Scientist: The surface this minibinder covers is a patchwork of strands, helices and loops on a bacterial pyridoxamine 5'-phosphate oxidase family protein.

The target sequence is: MTEHTTTTLHTRANRLLDTASFITLATCNDTGTPWASTVNYVVLRSPLRLIWYSMTQAQHSINIERQPMLSGSIFRTDLGELSPPAGLDGLQLLGDGRALPDEEAEAIHTLYYRLNFPDPELRKSWQLPLTEFLEGGRRRFYEMRPHSLWLLDLDQWREDKVDQRIAVDISQLA

The 64-residue starting binder is: MTREERIANLARKIRADAKEDDGNPEAVEGVIKVLEKVENIGIISPLESMDLDDVMDFLFKLGQ

The predicted pose of the binder on its target:
């Protein structure tokens, strides 16, 4: 029972992370004022990291650079060919964010664009140049390193309409 | 404001941003053509609240 349930939770979490493409971030400034923003991310593994890019002057970028704690919400978007086992699904994350420094930017630029735009001809014609993501540019790549992840307890919800979240061990998702 | 007016507003912002960034005119017009075909009203509000980079990336991928 426990092993089957654990595998099902890991499968749900990994599917959401790998396919959703967008996360709504909740960031705060250094006095606790919240801000919600939606960004297009890619996932990297070992360790689990969510990568996106934004202008450094966007409010969520300013918030992350002043205090790094943030949360996020992902909902399922791959509804075309397959019905989800429980209808719509989603997850919540809590972790720390940071802007990536210049020495990491070239590698992440390559990975981000390959994962996000897999067709090389379209990627070449569309991608922003690396210099936009370096010192003096208008943008940075950001990462979130989650340390907490939750899924809705669908069995509990189906039985008594109780909205309860189940923590998922992130160390087993890398 | 009508669906058409909201789409026109987004298109105007995309064209203005592309001029400032010296963007590829053909690719930018391709993105705008995809935007003009958006049928689902529920998508317009999220697009209006996203950064233009994310909007353009989304529309580019949607049109492929």
């Amino acid at each position: 029972m426990t092993e089957h349930t654990t595998t099902t939770l890991h499968t749900r979490a990994n599917r959401l992370l790998d396919t959703a493409s967008f996360i709504t971030l909740a960031t705060c400034n250094d006095t606790g004022t919240p801000w919600a923003s939606t960004v297009n991310y890619v996932v990297l593994r070992s360790p689990l990291r969510l990568i996106w890019y934004s202008m450094t002057q966007a409010q969520h970028s300013i918030n992350i650079e002043r205090q790094p704690m943030l949360s996020g919400s992902i909902f399922r978007t791959d509804l075309g060919e397959l019905s989800p086992p429980a209808g719509l699904d989603g997850l919540q994350l809590l972790g720390d964010g940071r802007a990536l420094p210049d020495e990491e930017a070239e590698a992440i630029h390559t990975l981000y664009y390959r994962l996000n735009f897999p067709d090389p001809e379209l990627r070449k014609s569309w991608q922003l140049p690396l210099t936009e993501f370096l010192e003096g540019g208008r943008r940075r790549f950001y990462e979130m390193r989650p340390h907490s992840l939750w899924l809705l307890d669908l069995d509990q919800w189906r039985e008594d309409k109780v909205d309860q979240r189940i923590a998922v061990d992130i160390s087993q998702l890398a | 404001m009508t669906r058409e007016e909201r789409i026109a507003n987004l298109a105007r912002k995309i064209r203005a941003d592309a001029k400032e960034d010296d963007g590829n005119p053909e690719a930018v017009e391709g993105v705008i053509k995809v935007l003009e075909k958006v049928e689902n009203i529920g998508i317009i509000s999220p697009l209006e609240s996203m950064d233009l980079d994310d909007v353009m990336d989304f529309l580019f991928k949607l049109g492929q």

Colleague: All structures and outcomes here come from a prediction model, so real binding may differ. Each trial is compared with the parent, the best design so far.

Scientist: The first trial is G23Y, in a binder loop. Should it be avoided?

Colleague: The starting design has no reliable placement on the target, so the glycine's contacts are unknown. Here, yes: predicted binding drops. The tyrosine variant cannot be placed reliably either.

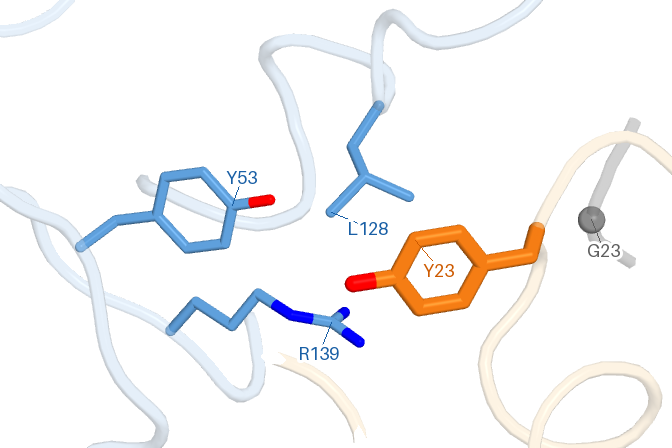
G23Y near target Y53, L128 and R139, with the old binder overlaid on the new pose, the old residue gray, the new orange and the target's blue. Throughout, dashed lines are the polar contacts of just the one model drawn; the text goes by what most predictions agree on, which may be fewer bonds.

Scientist: Does binding survive F60Y intact? That adds a hydroxyl to a ring in binder helix 4.

Colleague: No, it is predicted to weaken. Neither version settles into a trustworthy pose, so the cause is unclear.

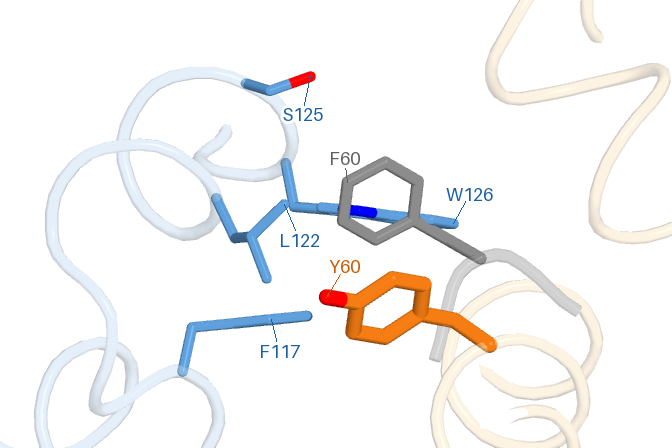
F60Y beside target F117, L122, S125 and W126.

Scientist: What happens with R12K/G23Y, pairing a helix 1 substitution with the loop tyrosine?

Colleague: Modelled binding gets weaker. Docking is uncertain before and after, leaving no contacts to interpret.

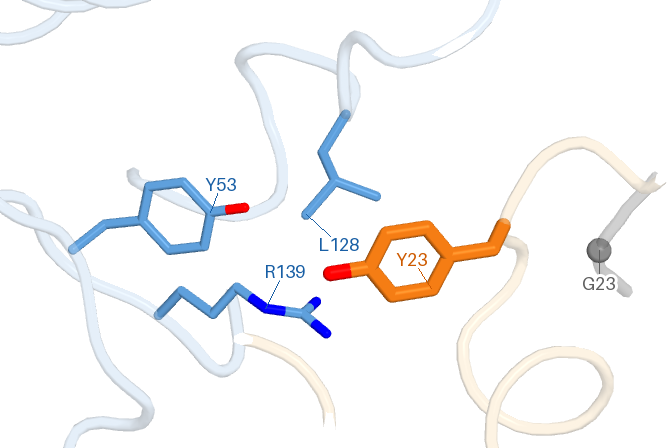
G23Y near target Y53, L128 and R139.

Scientist: Is M56I, a branched side chain in helix 4, a downgrade from the parent?

Colleague: Yes, a predicted downgrade. Again there is no dependable pose to explain it.

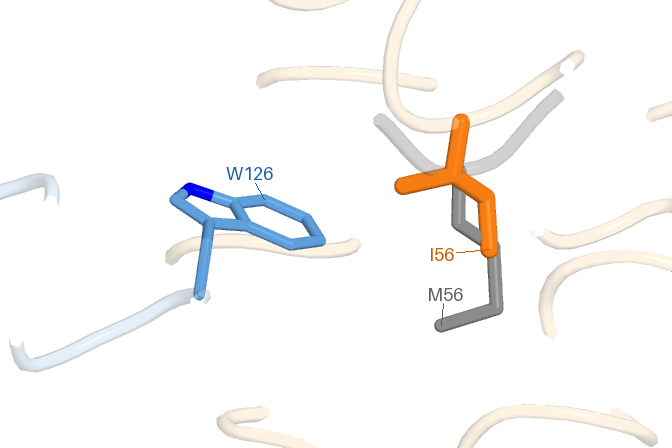
M56I beside target W126.

Scientist: Would V31F/D53Y, putting aromatic rings in helices 2 and 4, be a step backward?

Colleague: Yes, computed binding worsens. Placement remains uncertain and neither substitution can be singled out. The starting design is still the parent.

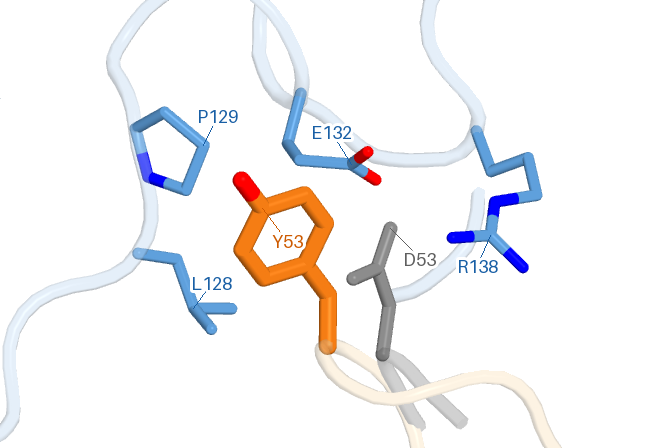
D53Y near target L128, P129, E132 and R138, with the old binder overlaid on the new pose.

Scientist: Does D21Q, in helix 1, improve recognition of the target?

Colleague: The aspartate has no contacts we can trust. Yes, predicted recognition improves, and this becomes the parent. The binder now has a credible pose, with Q21 resting against target M55 and making a backbone hydrogen bond with target R138. The longer, neutral side chain may help seat this particular sequence.

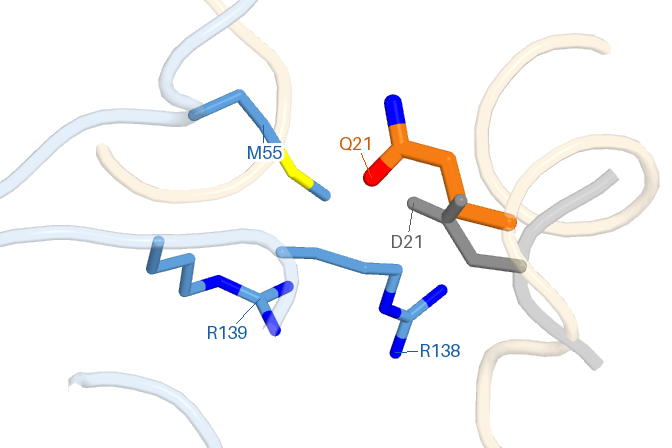
D21Q near target M55, R138 and R139, with the old binder overlaid on the new pose.

Scientist: Binder D57, in helix 4, hydrogen-bonds to target Y53 and W126 and touches target F117. Should D57I be avoided?

Colleague: No, it boosts predicted binding and is kept. I57 packs against target N40. Binder N24 gains a hydrogen bond to the backbone of target S125, binder K61 moves from target F117 to S21, and binder Q64 leaves target L122. Burying a carboxylate among aromatic rings probably costs more than its hydrogen bonds repay.

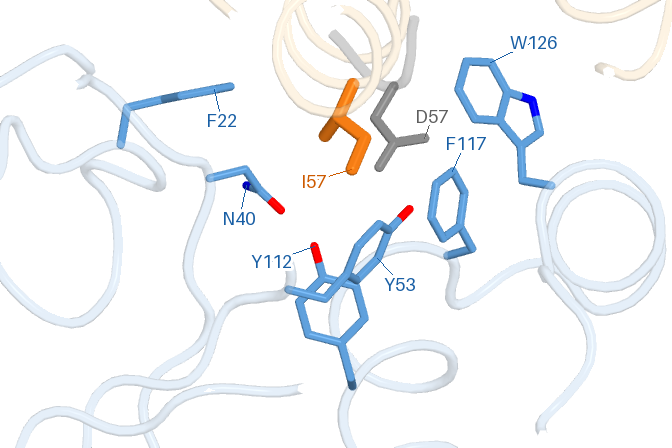
D57I among target F22, N40, Y53, Y112, F117 and W126.

Scientist: In the binder's loops, G23 makes no lasting contact and D51 only grazes target A58 and H60. Does binding survive G23Y/D51E intact?

Colleague: Yes, and it is predicted to improve, so both carry forward. Y23 lies against target L128, while E51 grazes the same residues as before. Binder D22 gains a salt bridge with target R138, and binder I57 reaches target F117. The tyrosine that hurt earlier may be useful once the binder is seated, but this pair cannot separate its effect from the glutamate's.

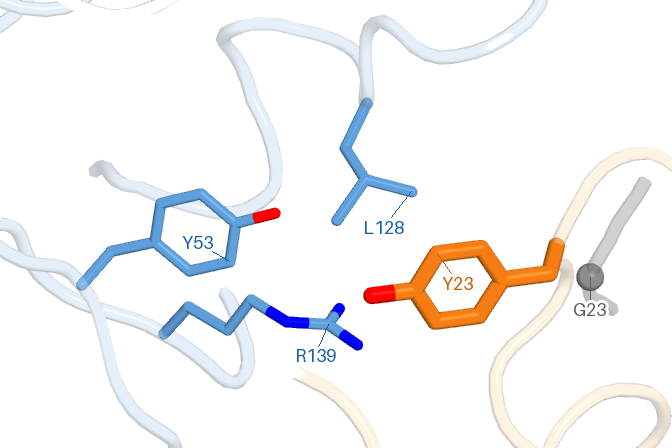
G23Y beside target Y53, L128 and R139.

Scientist: Binder loop residue N24 now just brushes target S125. What happens if we go with N24W?

Colleague: Predicted binding is roughly unchanged, so the parent stays. The tryptophan packs against target S125 and W126, but binder Q21 loses its backbone hydrogen bond with target R138. The gain and loss may cancel.

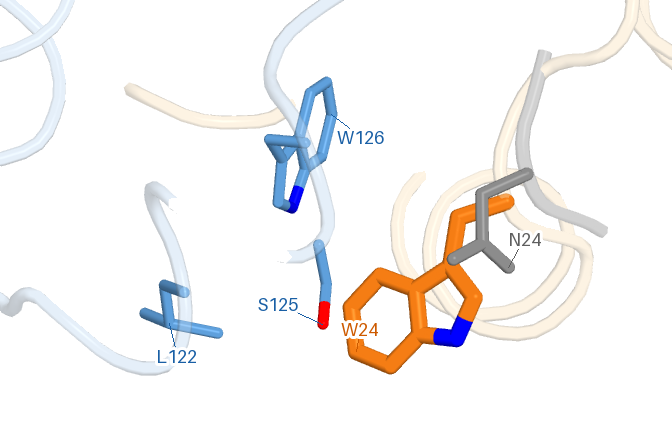
N24W near target L122, S125 and W126.

Scientist: Binder Q21 touches target M55 and hydrogen-bonds to target R139, besides its backbone bond with target R138. Is the reversal, Q21D, a downgrade?

Colleague: No, essentially a lateral move in the predictions, and it is not kept. Aspartate retains the packing and backbone bond, trading the bond to target R139 for a salt bridge with target R138. Glutamine's earlier advantage apparently depends on the rest of the interface.

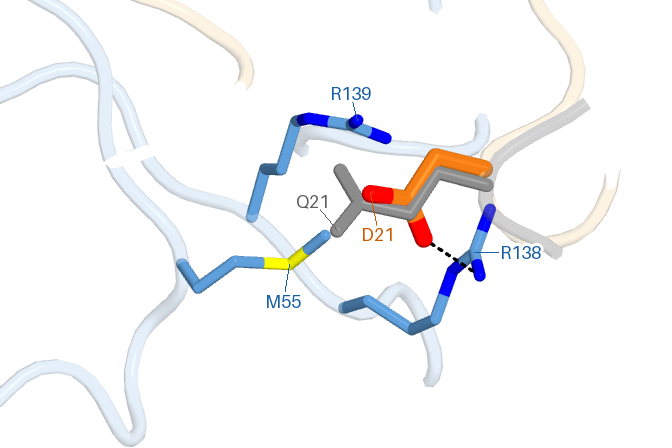
Q21D beside target M55, R138 and R139.

Scientist: Binder P46, in helix 3, has no consistent partner on the target. Would P46L be a step backward?

Colleague: No, a predicted step forward, giving a new parent. Leucine reaches target T38, on a strand. It probably adds nonpolar contact, and replacing proline may also steady the helix.

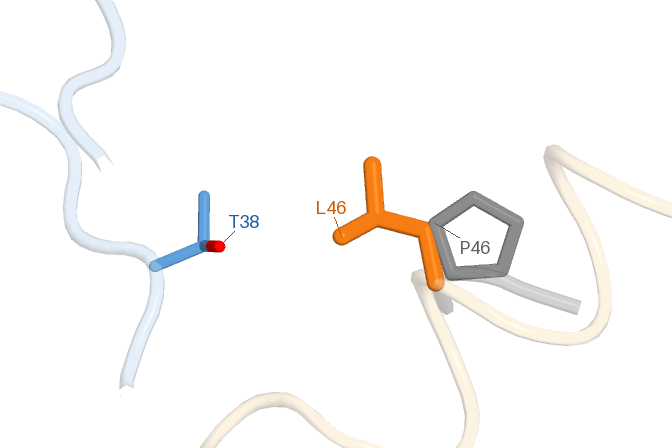
P46L beside target T38.

Scientist: In helix 4, binder D53 packs against target Y53 and forms a salt bridge with target R139. Binder I57 now touches target N40 and Y112. Does D53S/I57T improve recognition?

Colleague: No, modelled recognition worsens sharply. S53 still touches target Y53 but has no salt bridge, and T57 meets target F22 and N40. Binder E51 gains contact with target M55 as binder Q21 loses it, and binder E20 and D22 lose their bonds to target R138. Lost charge pairing and a less hydrophobic position 57 could both contribute.

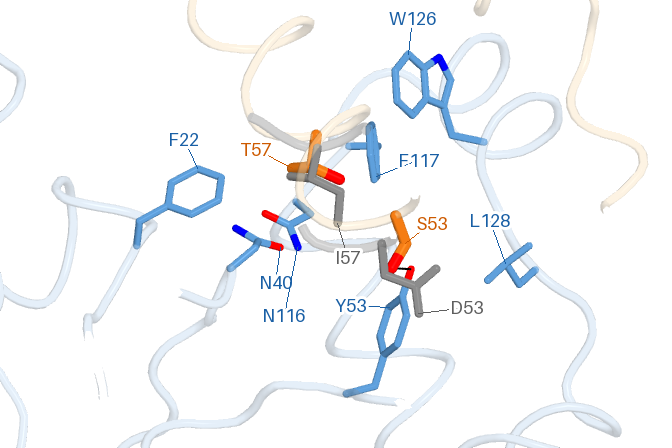
D53S/I57T among target F22, N40, Y53, F117 and W126.

Scientist: Binder Q21 still contacts target M55, R138 and R139. Binder D54, in helix 4, touches target V39 and hydrogen-bonds to the backbone of target N40. Should Q21D/D54N be avoided?

Colleague: Yes, computed binding drops. N54 preserves its contacts, but D21 has only a salt bridge with target R138, and binder L46 leaves target T38. Q21D alone is neutral in an earlier parent, so the cause could be D54N, the combination or the changed background.

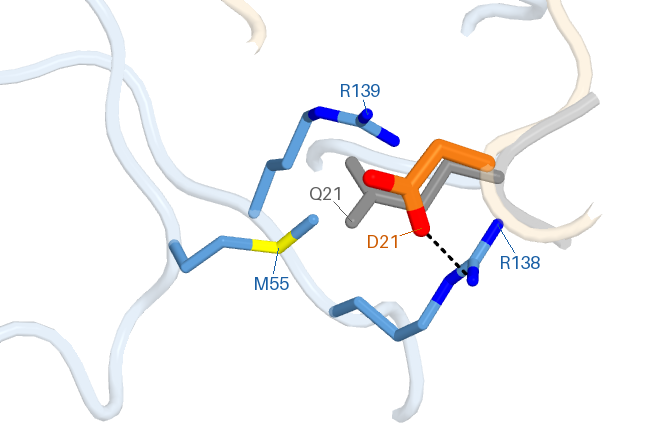
Q21D near target M55, R138 and R139.

Scientist: Does binding survive D53L intact? It replaces only the aspartate that touches target Y53 and pairs with target R139.

Colleague: No, it is predicted to weaken greatly. Leucine packs against target Y53 and L128, and binder M50, E51 and K61 gain contacts. However, the salt bridge disappears, along with helix 1 contacts to target M55, R138 and R139. Extra packing seems a poor replacement for that charge pair.

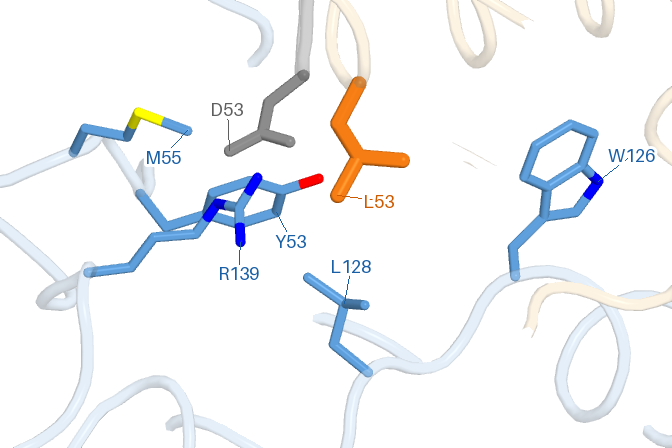
D53L among target Y53, M55, W126, L128 and R139.

Scientist: What happens with I57E, where the isoleucine lies against target N40 and Y112?

Colleague: Expected binding gets much weaker. Glutamate touches target N40 and F117, binder K61 gains target F22, and binder L46 loses target T38. Both acidic residues fare worse than isoleucine here, suggesting that this patch disfavors negative charge.

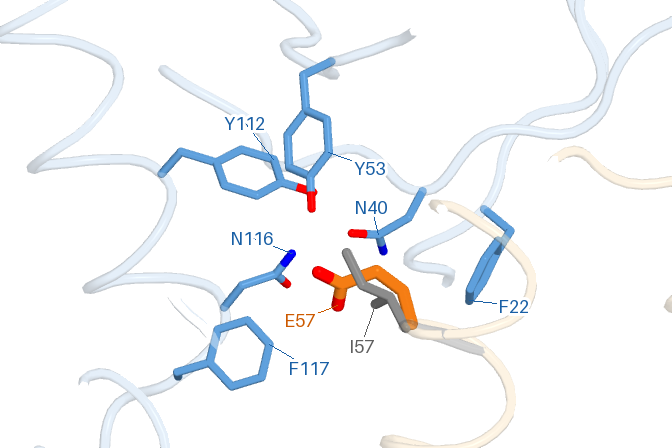
I57E among target F22, N40, Y53, Y112 and F117.

Scientist: Back to binder D54, against target V39 and the backbone of target N40. Should we consider D54H a downgrade?

Colleague: No, predicted binding is about level, and the parent stays. Histidine keeps those contacts and adds hydrogen bonds to target S54 and the backbone of target Y53, while binder I57 reaches target W126. The negative charge appears dispensable here, though the contacts do not explain why the extra bonds bring no gain.

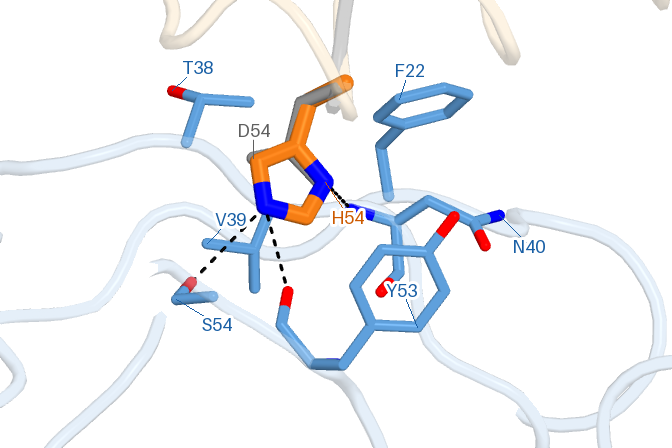
D54H beside target V39, N40, Y53 and S54.

Scientist: Would D53A be a step backward, trimming the side chain that meets target Y53 and R139?

Colleague: Yes, modelled binding worsens greatly. Alanine still touches target Y53, and the salt bridge is the only contact lost. This is the clearest sign that pairing with target R139 matters, since small and large nonpolar replacements both fare badly.

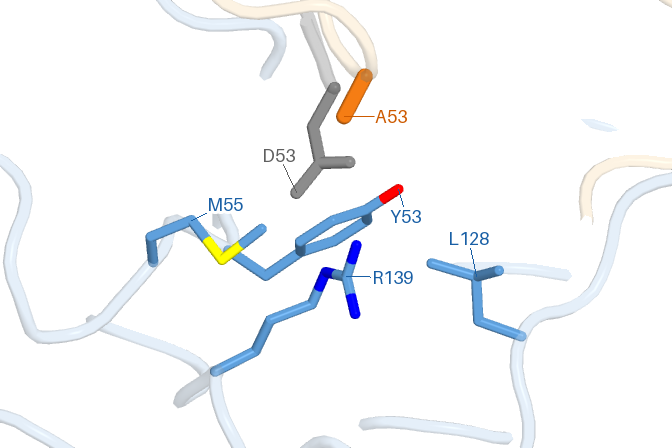
D53A near target Y53, M55, L128 and R139.

Scientist: Binder F60 now nestles against target F117, L122 and W126. Does F60Y improve recognition in this parent?

Colleague: No, predicted recognition is essentially unaffected, and phenylalanine stays. Tyrosine touches the same residues, so the ring probably does the work. The penalty seen in the starting design does not recur.

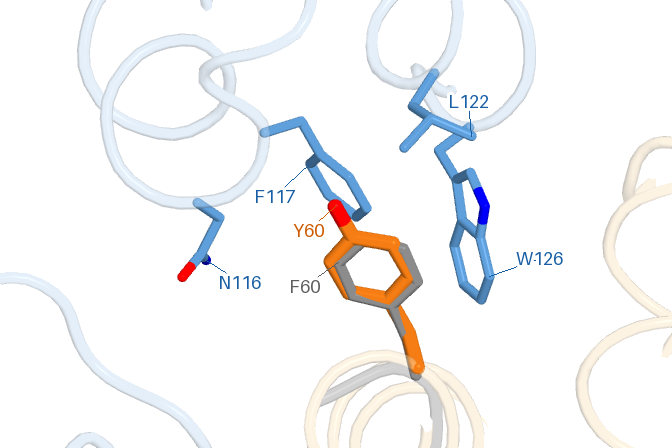
F60Y beside target N116, F117, L122 and W126.

Scientist: Should Q21N be avoided? It shortens the binder residue that touches target M55 and bonds with target R138 and R139.

Colleague: No, it boosts computed binding and is kept. N21 gives up target M55 but hydrogen-bonds to both arginines. Binder E20 swaps its backbone bond with target R138 for a salt bridge. Binder D22 loses its own bridge to that arginine but escapes the like charge of target E132. Binder M50 also gains packing against target F22, and binder E51 a hydrogen bond to target S54. The shorter amide may let the surrounding polar groups settle more favorably.

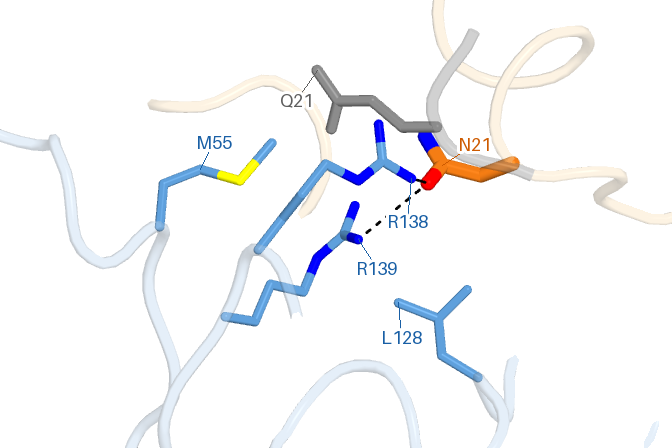
Q21N near target M55, L128, R138 and R139.

Scientist: Which design comes out best overall?

Colleague: That one, which is D21N/G23Y/P46L/D51E/D57I relative to the start. Its predicted binding is far better, and its interface is modelled with confidence.

Its sequence is: MTREERIANLARKIRADAKENDYNPEAVEGVIKVLEKVENIGIISLLESMELDDVMIFLFKLGQ

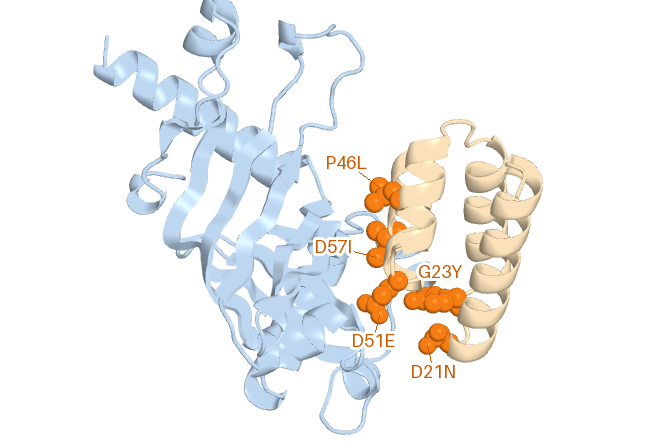
The final complex, with the target pale blue, the binder pale orange and side chains that differ from the start as orange spheres.

Scientist: So what does this target want from a binder?

Colleague: The predictions favor an interface built around binder helix 4, with aspartate at 53 to pair with target R139 and hydrophobic isoleucine at 57 against target N40. Either phenylalanine or tyrosine at binder position 60 suits target F117, L122 and W126 once the binder is seated. Binder position 54 accepts aspartate or histidine, both bonding to the backbone of target N40.

Around that helix, they favor asparagine at binder position 21, facing target R138 and R139, and leucine at 46, against target T38. Binder Y23 and E51 are favored as a pair.

Above all, they argue against removing the negative charge at binder position 53 or placing one at 57. Added contacts alone, as with N24W or D54H, are not enough to improve predicted binding.